Q: How does a binder grip a site where greasy side chains lie among positively charged lysines and arginines? The target is a DUF4365 domain-containing protein, and the binder has 83 residues and four helices.

Target: MTSRYYDLPEVTILCEDIDQERFIREYLICRGFNKRKIKDFGNPKGQTIKNNNALIVRYYPKLINSYRSRNYRNIAVVVMIDADNDTLSHRMRSLHIALDETAGKLNQDPRKSGDKVAIFVPARNIETWFRYINSYPSSHHCDEMTDYKDKTMSPEERIELAERSARILAREICPQGVDAIALPSLRYACRELQRLWL

Starting binder: MDFTADEVDLLGFLLSLYNVQTGAPDDDTQEVSEEEFQEFLSNLSPEDRRLFLRFQALAAGGSRSVRDILDVESRAYEEVRRR

This is the structural model for those sequences.
Amino acid sequence: MTSRYYDLPEVTILCEDIDQERFIREYLICRGFNKRKIKDFGNPKGQTIKNNNALIVRYYPKLINSYRSRNYRNIAVVVMIDADNDTLSHRMRSLHIALDETAGKLNQDPRKSGDKVAIFVPARNIETWFRYINSYPSSHHCDEMTDYKDKTMSPEERIELAERSARILAREICPQGVDAIALPSLRYACRELQRLWL
Amino acid sequence: MDFTADEVDLLGFLLSLYNVQTGAPDDDTQEVSEEEFQEFLSNLSPEDRRLFLRFQALAAGGSRSVRDILDVESRAYEEVRRR
Repeated sequence: MTSRYYDLPEVTILCEDIDQERFIREYLICRGFNKRKIKDFGNPKGQTIKNNNALIVRYYPKLINSYRSRNYRNIAVVVMIDADNDTLSHRMRSLHIALDETAGKLNQDPRKSGDKVAIFVPARNIETWFRYINSYPSSHHCDEMTDYKDKTMSPEERIELAERSARILAREICPQGVDAIALPSLRYACRELQRLWL
Repeated sequence: MDFTADEVDLLGFLLSLYNVQTGAPDDDTQEVSEEEFQEFLSNLSPEDRRLFLRFQALAAGGSRSVRDILDVESRAYEEVRRR
């Protein structure tokens, strides 16, 4: 069998808002993914993305089942959902239960080993990641219980922050290896990201 | 157009799925190939397939493009809202 070592998958992004989308998109572009093959679920005209946690959990199983029916193509899925007042484990369990109720209730991951489906759960939210990334390597002042969202920041500034954070993560932090990342939810996401190259 | 509010909501979801599953949509005015279109339909339940086909049949010229099907959805949404 011939492996196509330069053929990165087309990626579908399921996420809650534009900050999350731009972070994921810019990160994937920095990692060599084709920007024209990165699609946003729920946004066919490029309008503002707005999905609450419940909608992510509702869409997740349908998107994964669609992925599985077409996975003979070179495709992948990235899902992002903020932890907010829950934990990373609770959000993961909610997604597991949604995809396979029996496995999820037993706290088992119903994703198959070959599923190119990565799940990211920023704790408490993605602003925690932006703060950690932009102050790396002295990032020991970030914690996952604090809400770092700056309500005075314009939409344009938030997008720039998301994209800058993605570039720093890809170029400066990820090359150091996942064990160098002190922020638990981000370290978990970097391990999840490895699924995109399966 | 005789679509219920629930049917219009479901089409919004199906159109998002269509947009991400097909290989053509960098330019949403470009028609999805017949092969990709049939593959998409084959992945739907019979009920969802019938609904999606009802919307697609109303697209200008029977178009398979995301843009033309979205235009039908937009008109259907406005009609439902005015009831």

A: It has to cover nonpolar surface without leaving buried charges unpaired. All structures and binding effects here are computed, and none is measured. Each mutant is built on and compared with the reference, the best design so far. At first that is the starting binder, which has no reliable docked position.

Q: What comes of changing the binder's Asn19 to Arg, Pro25 to Asp and Glu73 to Tyr?

A: Computed binding goes up sharply, and this becomes the reference. Arg19 in helix 1 rests against target Lys39, and Tyr73 in helix 4 against target Pro44, while loop residue Asp25 has no lasting partner. Aromatic rings pack well on proline, but the three mutations share the credit.

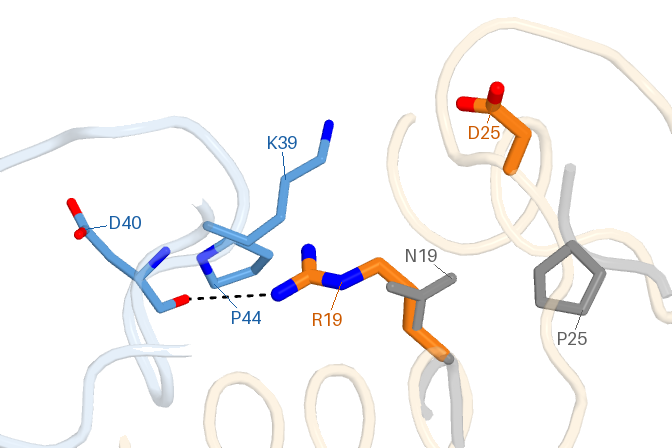
Asn19 to Arg and Pro25 to Asp near target Lys39 and Asp40, with the old binder overlaid on the new pose, old side chains gray, new ones orange and target residues blue. These views use one predicted model apiece and draw its polar contacts as dashes; the text goes by what most predictions agree on, which may be fewer bonds.

Q: And Phe13 to Ser, Gln21 to Arg and Tyr73 to Phe?

A: They are predicted to impair binding severely, leaving no dependable pose. Phe13 in helix 1 normally nestles among target Phe41, Gly42, Leu55 and Tyr59, a space serine probably cannot fill. Arg21 also replaces a hydrogen-bond partner of target Ser66.

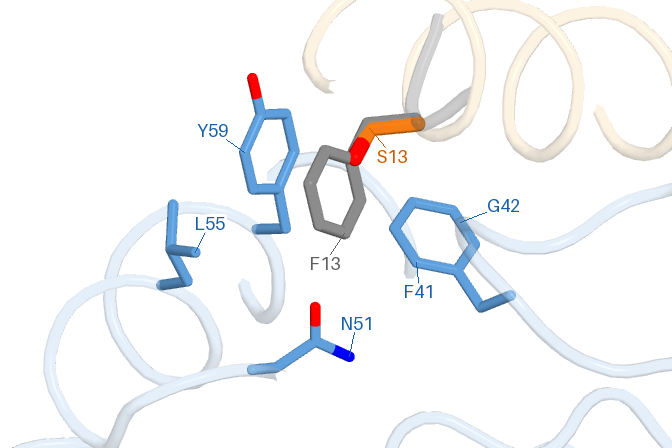
Phe13 to Ser, overlaid on the reference pose, near target Phe41, Leu55 and Tyr59.

Q: What about Leu17 to Pro, Arg19 to His and Tyr77 to Glu?

A: Computed binding goes down steeply, and docking becomes uncertain. Leu17 lies against target Phe41, Lys62 and Leu63, and proline likely distorts helix 1 there. Glu77 removes a ring that meets target Gln47.

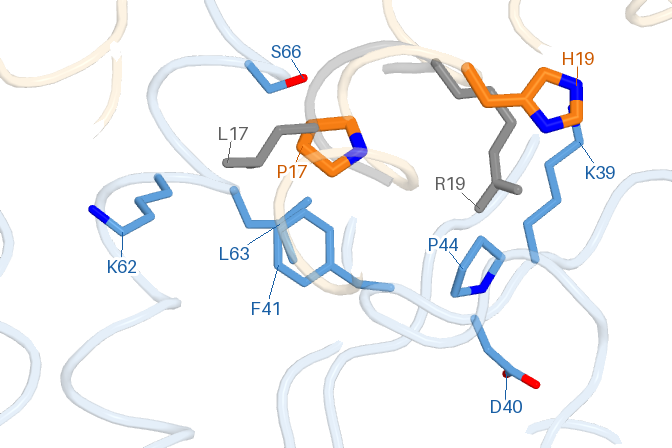
Leu17 to Pro and Arg19 to His near target Lys39, Phe41 and Lys62.

Q: Gly23 to Asn, Glu36 to Asp and Leu70 to Val?

A: These are expected to reduce affinity. Asn23 reaches target Tyr72, and Val70 adds target Lys45 to its contacts, but the shorter Asp36 in helix 2 loses a salt bridge to target Arg70. Several helix 1 contacts also slip, which may contribute.

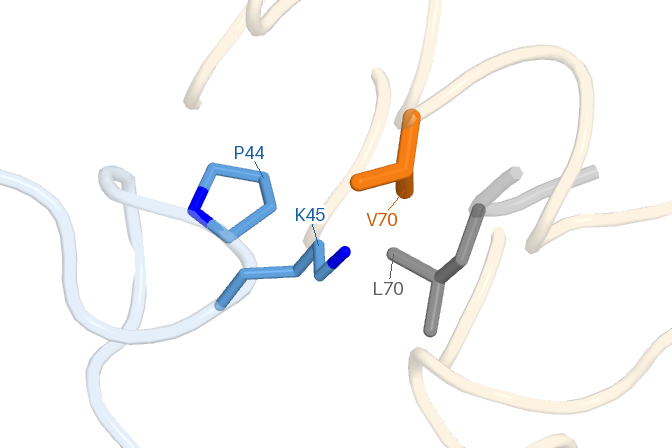
Leu70 to Val beside target Pro44 and Lys45.

Q: How do Leu17 to Phe, Val20 to Arg and Tyr77 to His fare?

A: Computed binding goes far down, and the binder shifts. Arg20 replaces a compact nonpolar side chain and brings positive charge near target Arg70, probably causing repulsion. Phe17 keeps target Lys62 but loses target Phe41 and Leu63.

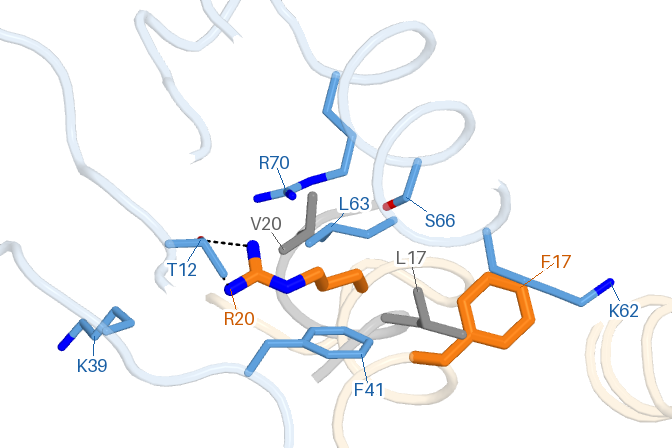
Val20 to Arg and Leu17 to Phe near target Phe41, Lys62 and Arg70.

Q: Arg19 to Met, Asp26 to Ser and Tyr73 to Phe?

A: This set is predicted to impair binding. Phe73 spreads across target Pro44, Lys45 and Gln47, but target Lys39 loses both Arg19's packing and Asp26's salt bridge, which may matter more.

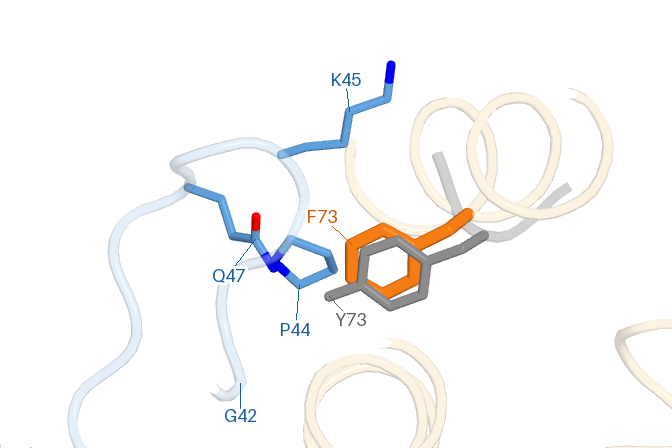
Tyr73 to Phe beside target Pro44, Lys45 and Gln47.

Q: What happens with Leu17 to Trp, Thr22 to Glu and Tyr73 to Leu?

A: They are expected to reduce affinity greatly, and no trustworthy pose emerges. Tryptophan may be too bulky beside target Phe41, while Leu73 takes away the ring that rests on target Pro44.

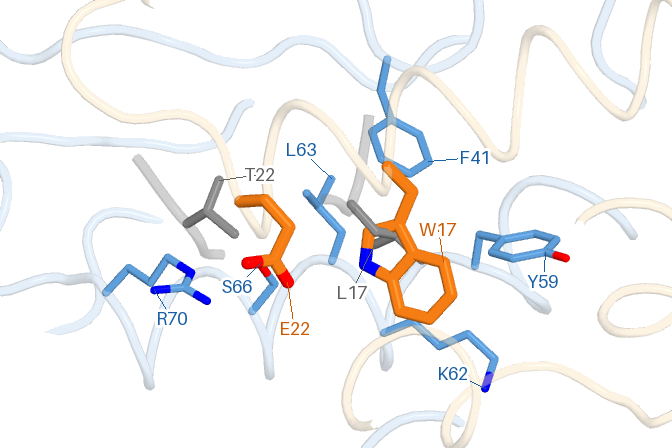
Leu17 to Trp and Thr22 to Glu near target Phe41, Leu63 and Arg70.

Q: And Leu10 to Ile, Asn43 to Leu and Asp48 to Glu?

A: Computed binding goes up markedly, making this the reference. Asp48 in helix 3 has no stable partner, whereas Glu48, one carbon longer, forms salt bridges with target Arg58 and Lys62 and a hydrogen bond with target Tyr59. Ile10 settles against that tyrosine, and Leu43 gains a backbone hydrogen bond with target Lys62. Glutamate's reach plausibly helps, though it is not tested alone.

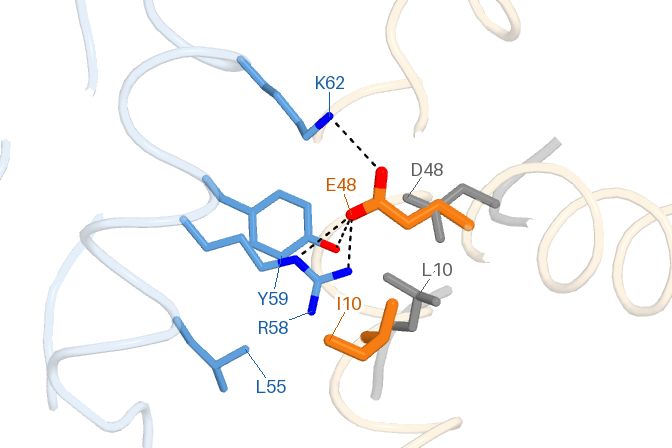
Asp48 to Glu and Leu10 to Ile near target Arg58, Tyr59 and Lys62.

Q: Leu15 to Met, Leu44 to Lys and Leu70 to Tyr?

A: These are predicted to impair binding badly. Met15 only grazes target Pro44, where leucine sits firmly, and binder Ile10 and Leu14 lose target Tyr59. Tyr70 keeps the same neighbours. Lys44 finds no partner and may be repelled by target Lys62.

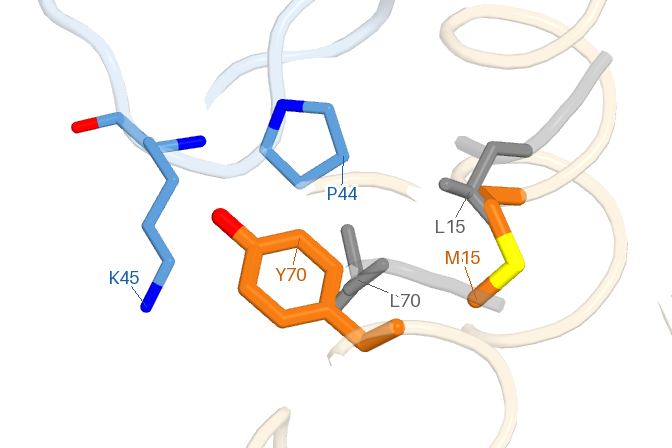
Leu70 to Tyr and Leu15 to Met beside target Pro44 and Lys45.

Q: What of Gln21 to Leu, Glu36 to Leu and Leu70 to Val?

A: Computed binding goes down. Leu21 touches target Ser66 but cannot replace glutamine's hydrogen bond, and the backbone bonds with target Arg70 and Arg73 disappear too. Val70 loses target Pro44. Either loss could matter.

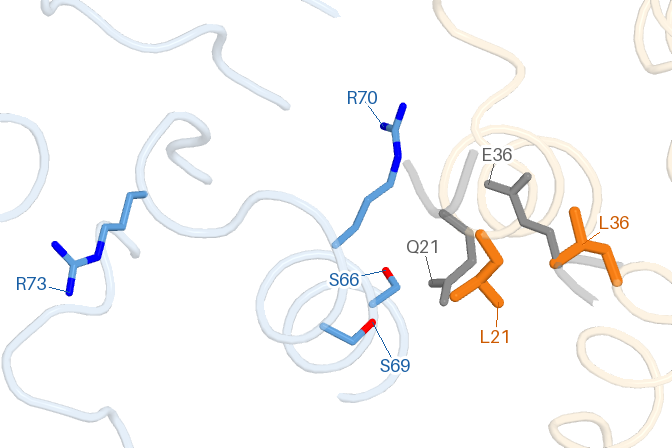
Gln21 to Leu and Glu36 to Leu near target Ser66, Arg70 and Arg73.

Q: Phe13 to Trp, Glu48 to Tyr and Tyr73 to Asn?

A: The combination is expected to reduce affinity drastically, with no reliable placement. Tryptophan may overfill Phe13's niche, Tyr48 lacks the charge for salt bridges, and Asn73 has no ring for target Pro44.

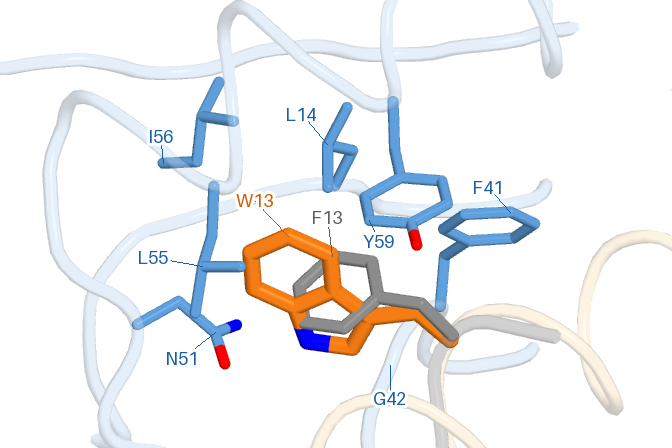
Phe13 to Trp, overlaid on the reference pose, near target Phe41, Leu55 and Tyr59.

Q: How about Leu14 to His, Glu48 to Gln and Tyr77 to Phe?

A: Computed binding goes down heavily. Gln48 is about glutamate's size yet loses target Arg58, Tyr59 and Lys62, suggesting that charge matters as well as length. His14 merely brushes target Tyr59, while Phe77 retains target Gln47.

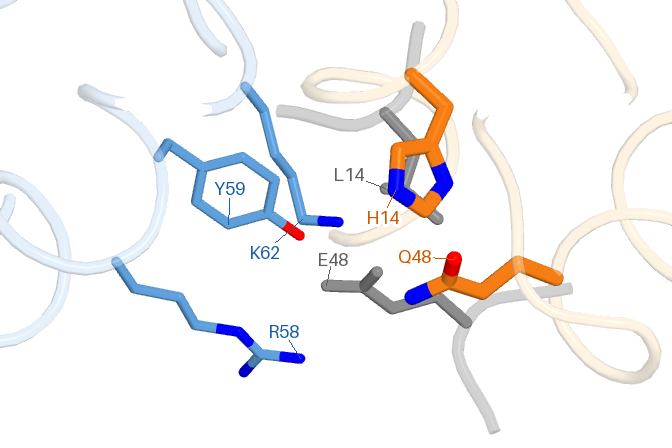
Glu48 to Gln and Leu14 to His near target Arg58, Tyr59 and Lys62.

Q: Leu15 to Val, Thr22 to Ser and Glu48 to Leu?

A: They are predicted to impair binding strongly. Nonpolar Leu48 gives up all of glutamate's contacts, and Val15 scarcely reaches target Pro44. Ser22's backbone hydrogen bond with target Arg73 and new salt bridges elsewhere apparently cannot compensate.

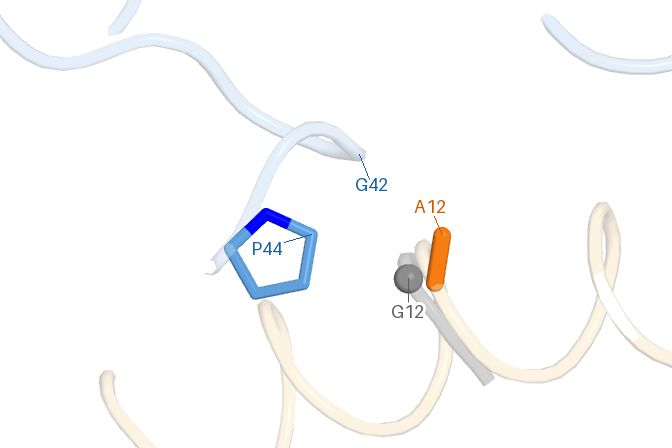
Gly12 to Ala beside target Gly42 and Pro44.

Q: To take the next two in their proper order, setting that combination aside for a moment, what do Gly12 to Ala, Arg19 to Val and Leu43 to Val do?

A: That mutant, which precedes the Glu48 to Leu one, is expected to reduce affinity. Ala12 gains packing against target Gly42 and Pro44, and Val43 keeps its backbone hydrogen bond. Val19, however, loses target Pro44, perhaps because it is too short, and binder Ile10 loses target Tyr59. Neither this mutant nor the one with Leu15 to Val, Thr22 to Ser and Glu48 to Leu replaces the reference.

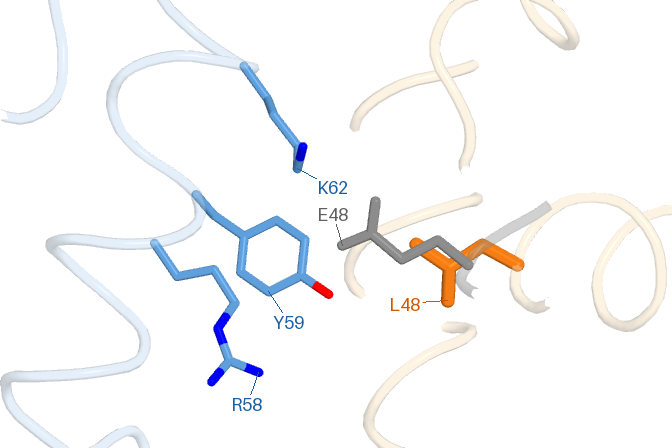
Glu48 to Leu near target Arg58, Tyr59 and Lys62.

Q: And Asp9 to Thr, Leu15 to Val and Ser45 to Asp?

A: These are predicted to improve binding, so the mutant becomes the reference. Loop residue Ser45 only skims target Lys62, whereas Asp45 forms a salt bridge with target Arg58, a plausible source of the gain. Val15 holds target Pro44, and Thr9 lightly touches target Leu55.

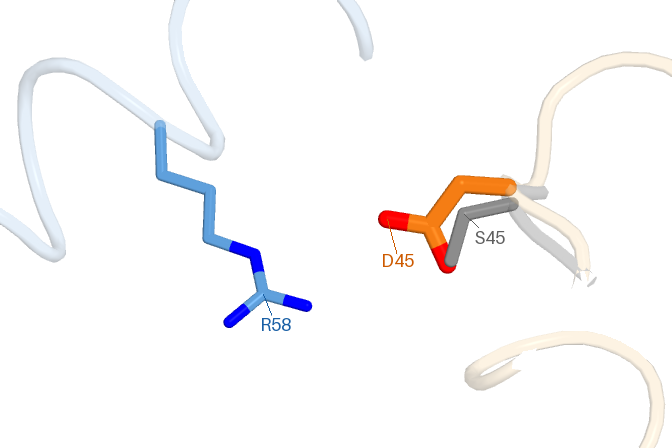
Ser45 to Asp beside target Arg58.

Q: Gly12 to His, Val15 to Met and Ser16 to Leu?

A: Computed binding goes down, and the pose moves. Leu16 trades serine's hydrogen bond with the backbone of target Gly42 for contact with target Thr12 and Leu14. His12 engages target Phe41, but binder Phe13 and Leu17 lose it, and Met15 leaves target Pro44. The added bulk probably displaces helix 1.

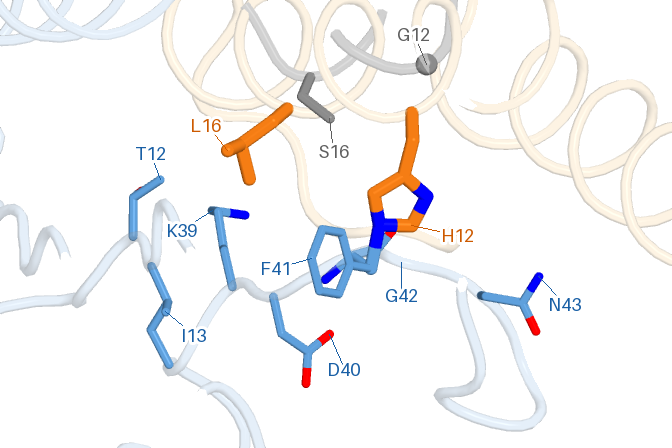
Ser16 to Leu and Gly12 to His near target Thr12, Phe41 and Gly42.

Q: What about Ser16 to Tyr, Glu48 to Tyr and Tyr73 to Asn?

A: They are expected to reduce affinity sharply, leaving the pose unresolved. Tyr16 may crowd target Phe41 and Gly42, but Glu48's charge and Tyr73's ring vanish too, so the causes cannot be separated.

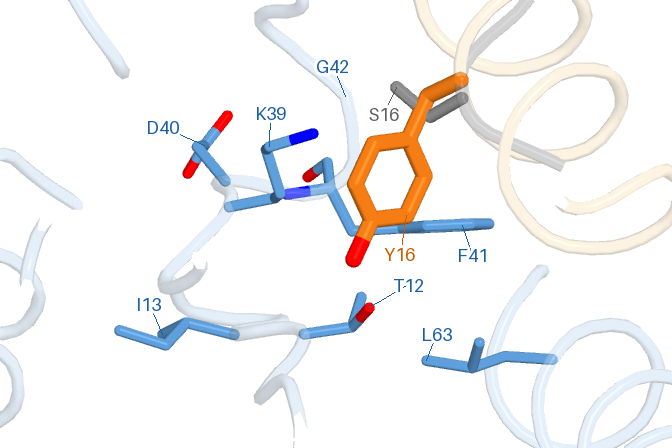
Ser16 to Tyr, overlaid on the reference pose, near target Phe41 and Gly42.

Q: Which design comes out best?

A: The one that adds Thr9, Ile10, Val15, Arg19, Asp25, Leu43, Asp45, Glu48 and Tyr73 to the start. Together they are predicted to improve binding greatly, and the modelled interface is confident.

Its sequence: MDFTADEVTILGFLVSLYRVQTGADDDDTQEVSEEEFQEFLSLLDPEERRLFLRFQALAAGGSRSVRDILDVYSRAYEEVRRR

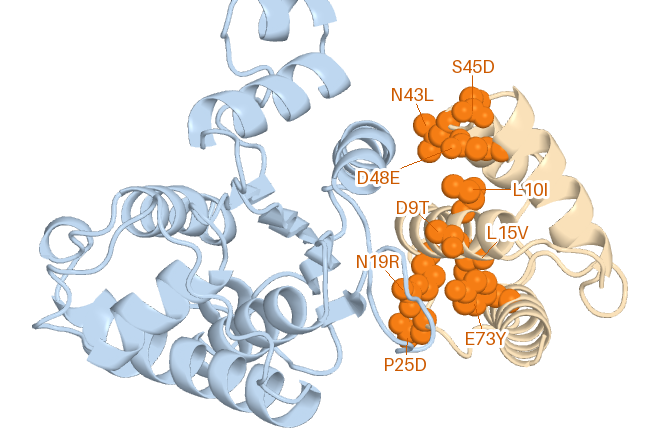
The whole complex, with the target pale blue, the binder pale orange and side chains that differ from the start as orange spheres.

Q: So what does this target want from a binder?

A: The predictions favor a nonpolar helix 1 face, with Ile10, Phe13, Leu17 and Val20 covering the patch around target Phe41 and Tyr59. They favor small residues at binder positions 12 and 16, and Gln21 hydrogen-bonding to target Ser66. Acids suit the basic rim: Glu48 pairs with target Arg58 and Lys62, Asp45 with target Arg58, and Glu39 with target Arg70. In helix 4, Leu70, Tyr73 and Tyr77 cover the target loop from Pro44 to Gln47.

Because the mutations come in groups, each preference is an inference. The predictions argue against neutralizing Glu48, resizing Phe13, placing proline or large rings at binder position 17, and adding positive charge beside target Lys62 or Arg70.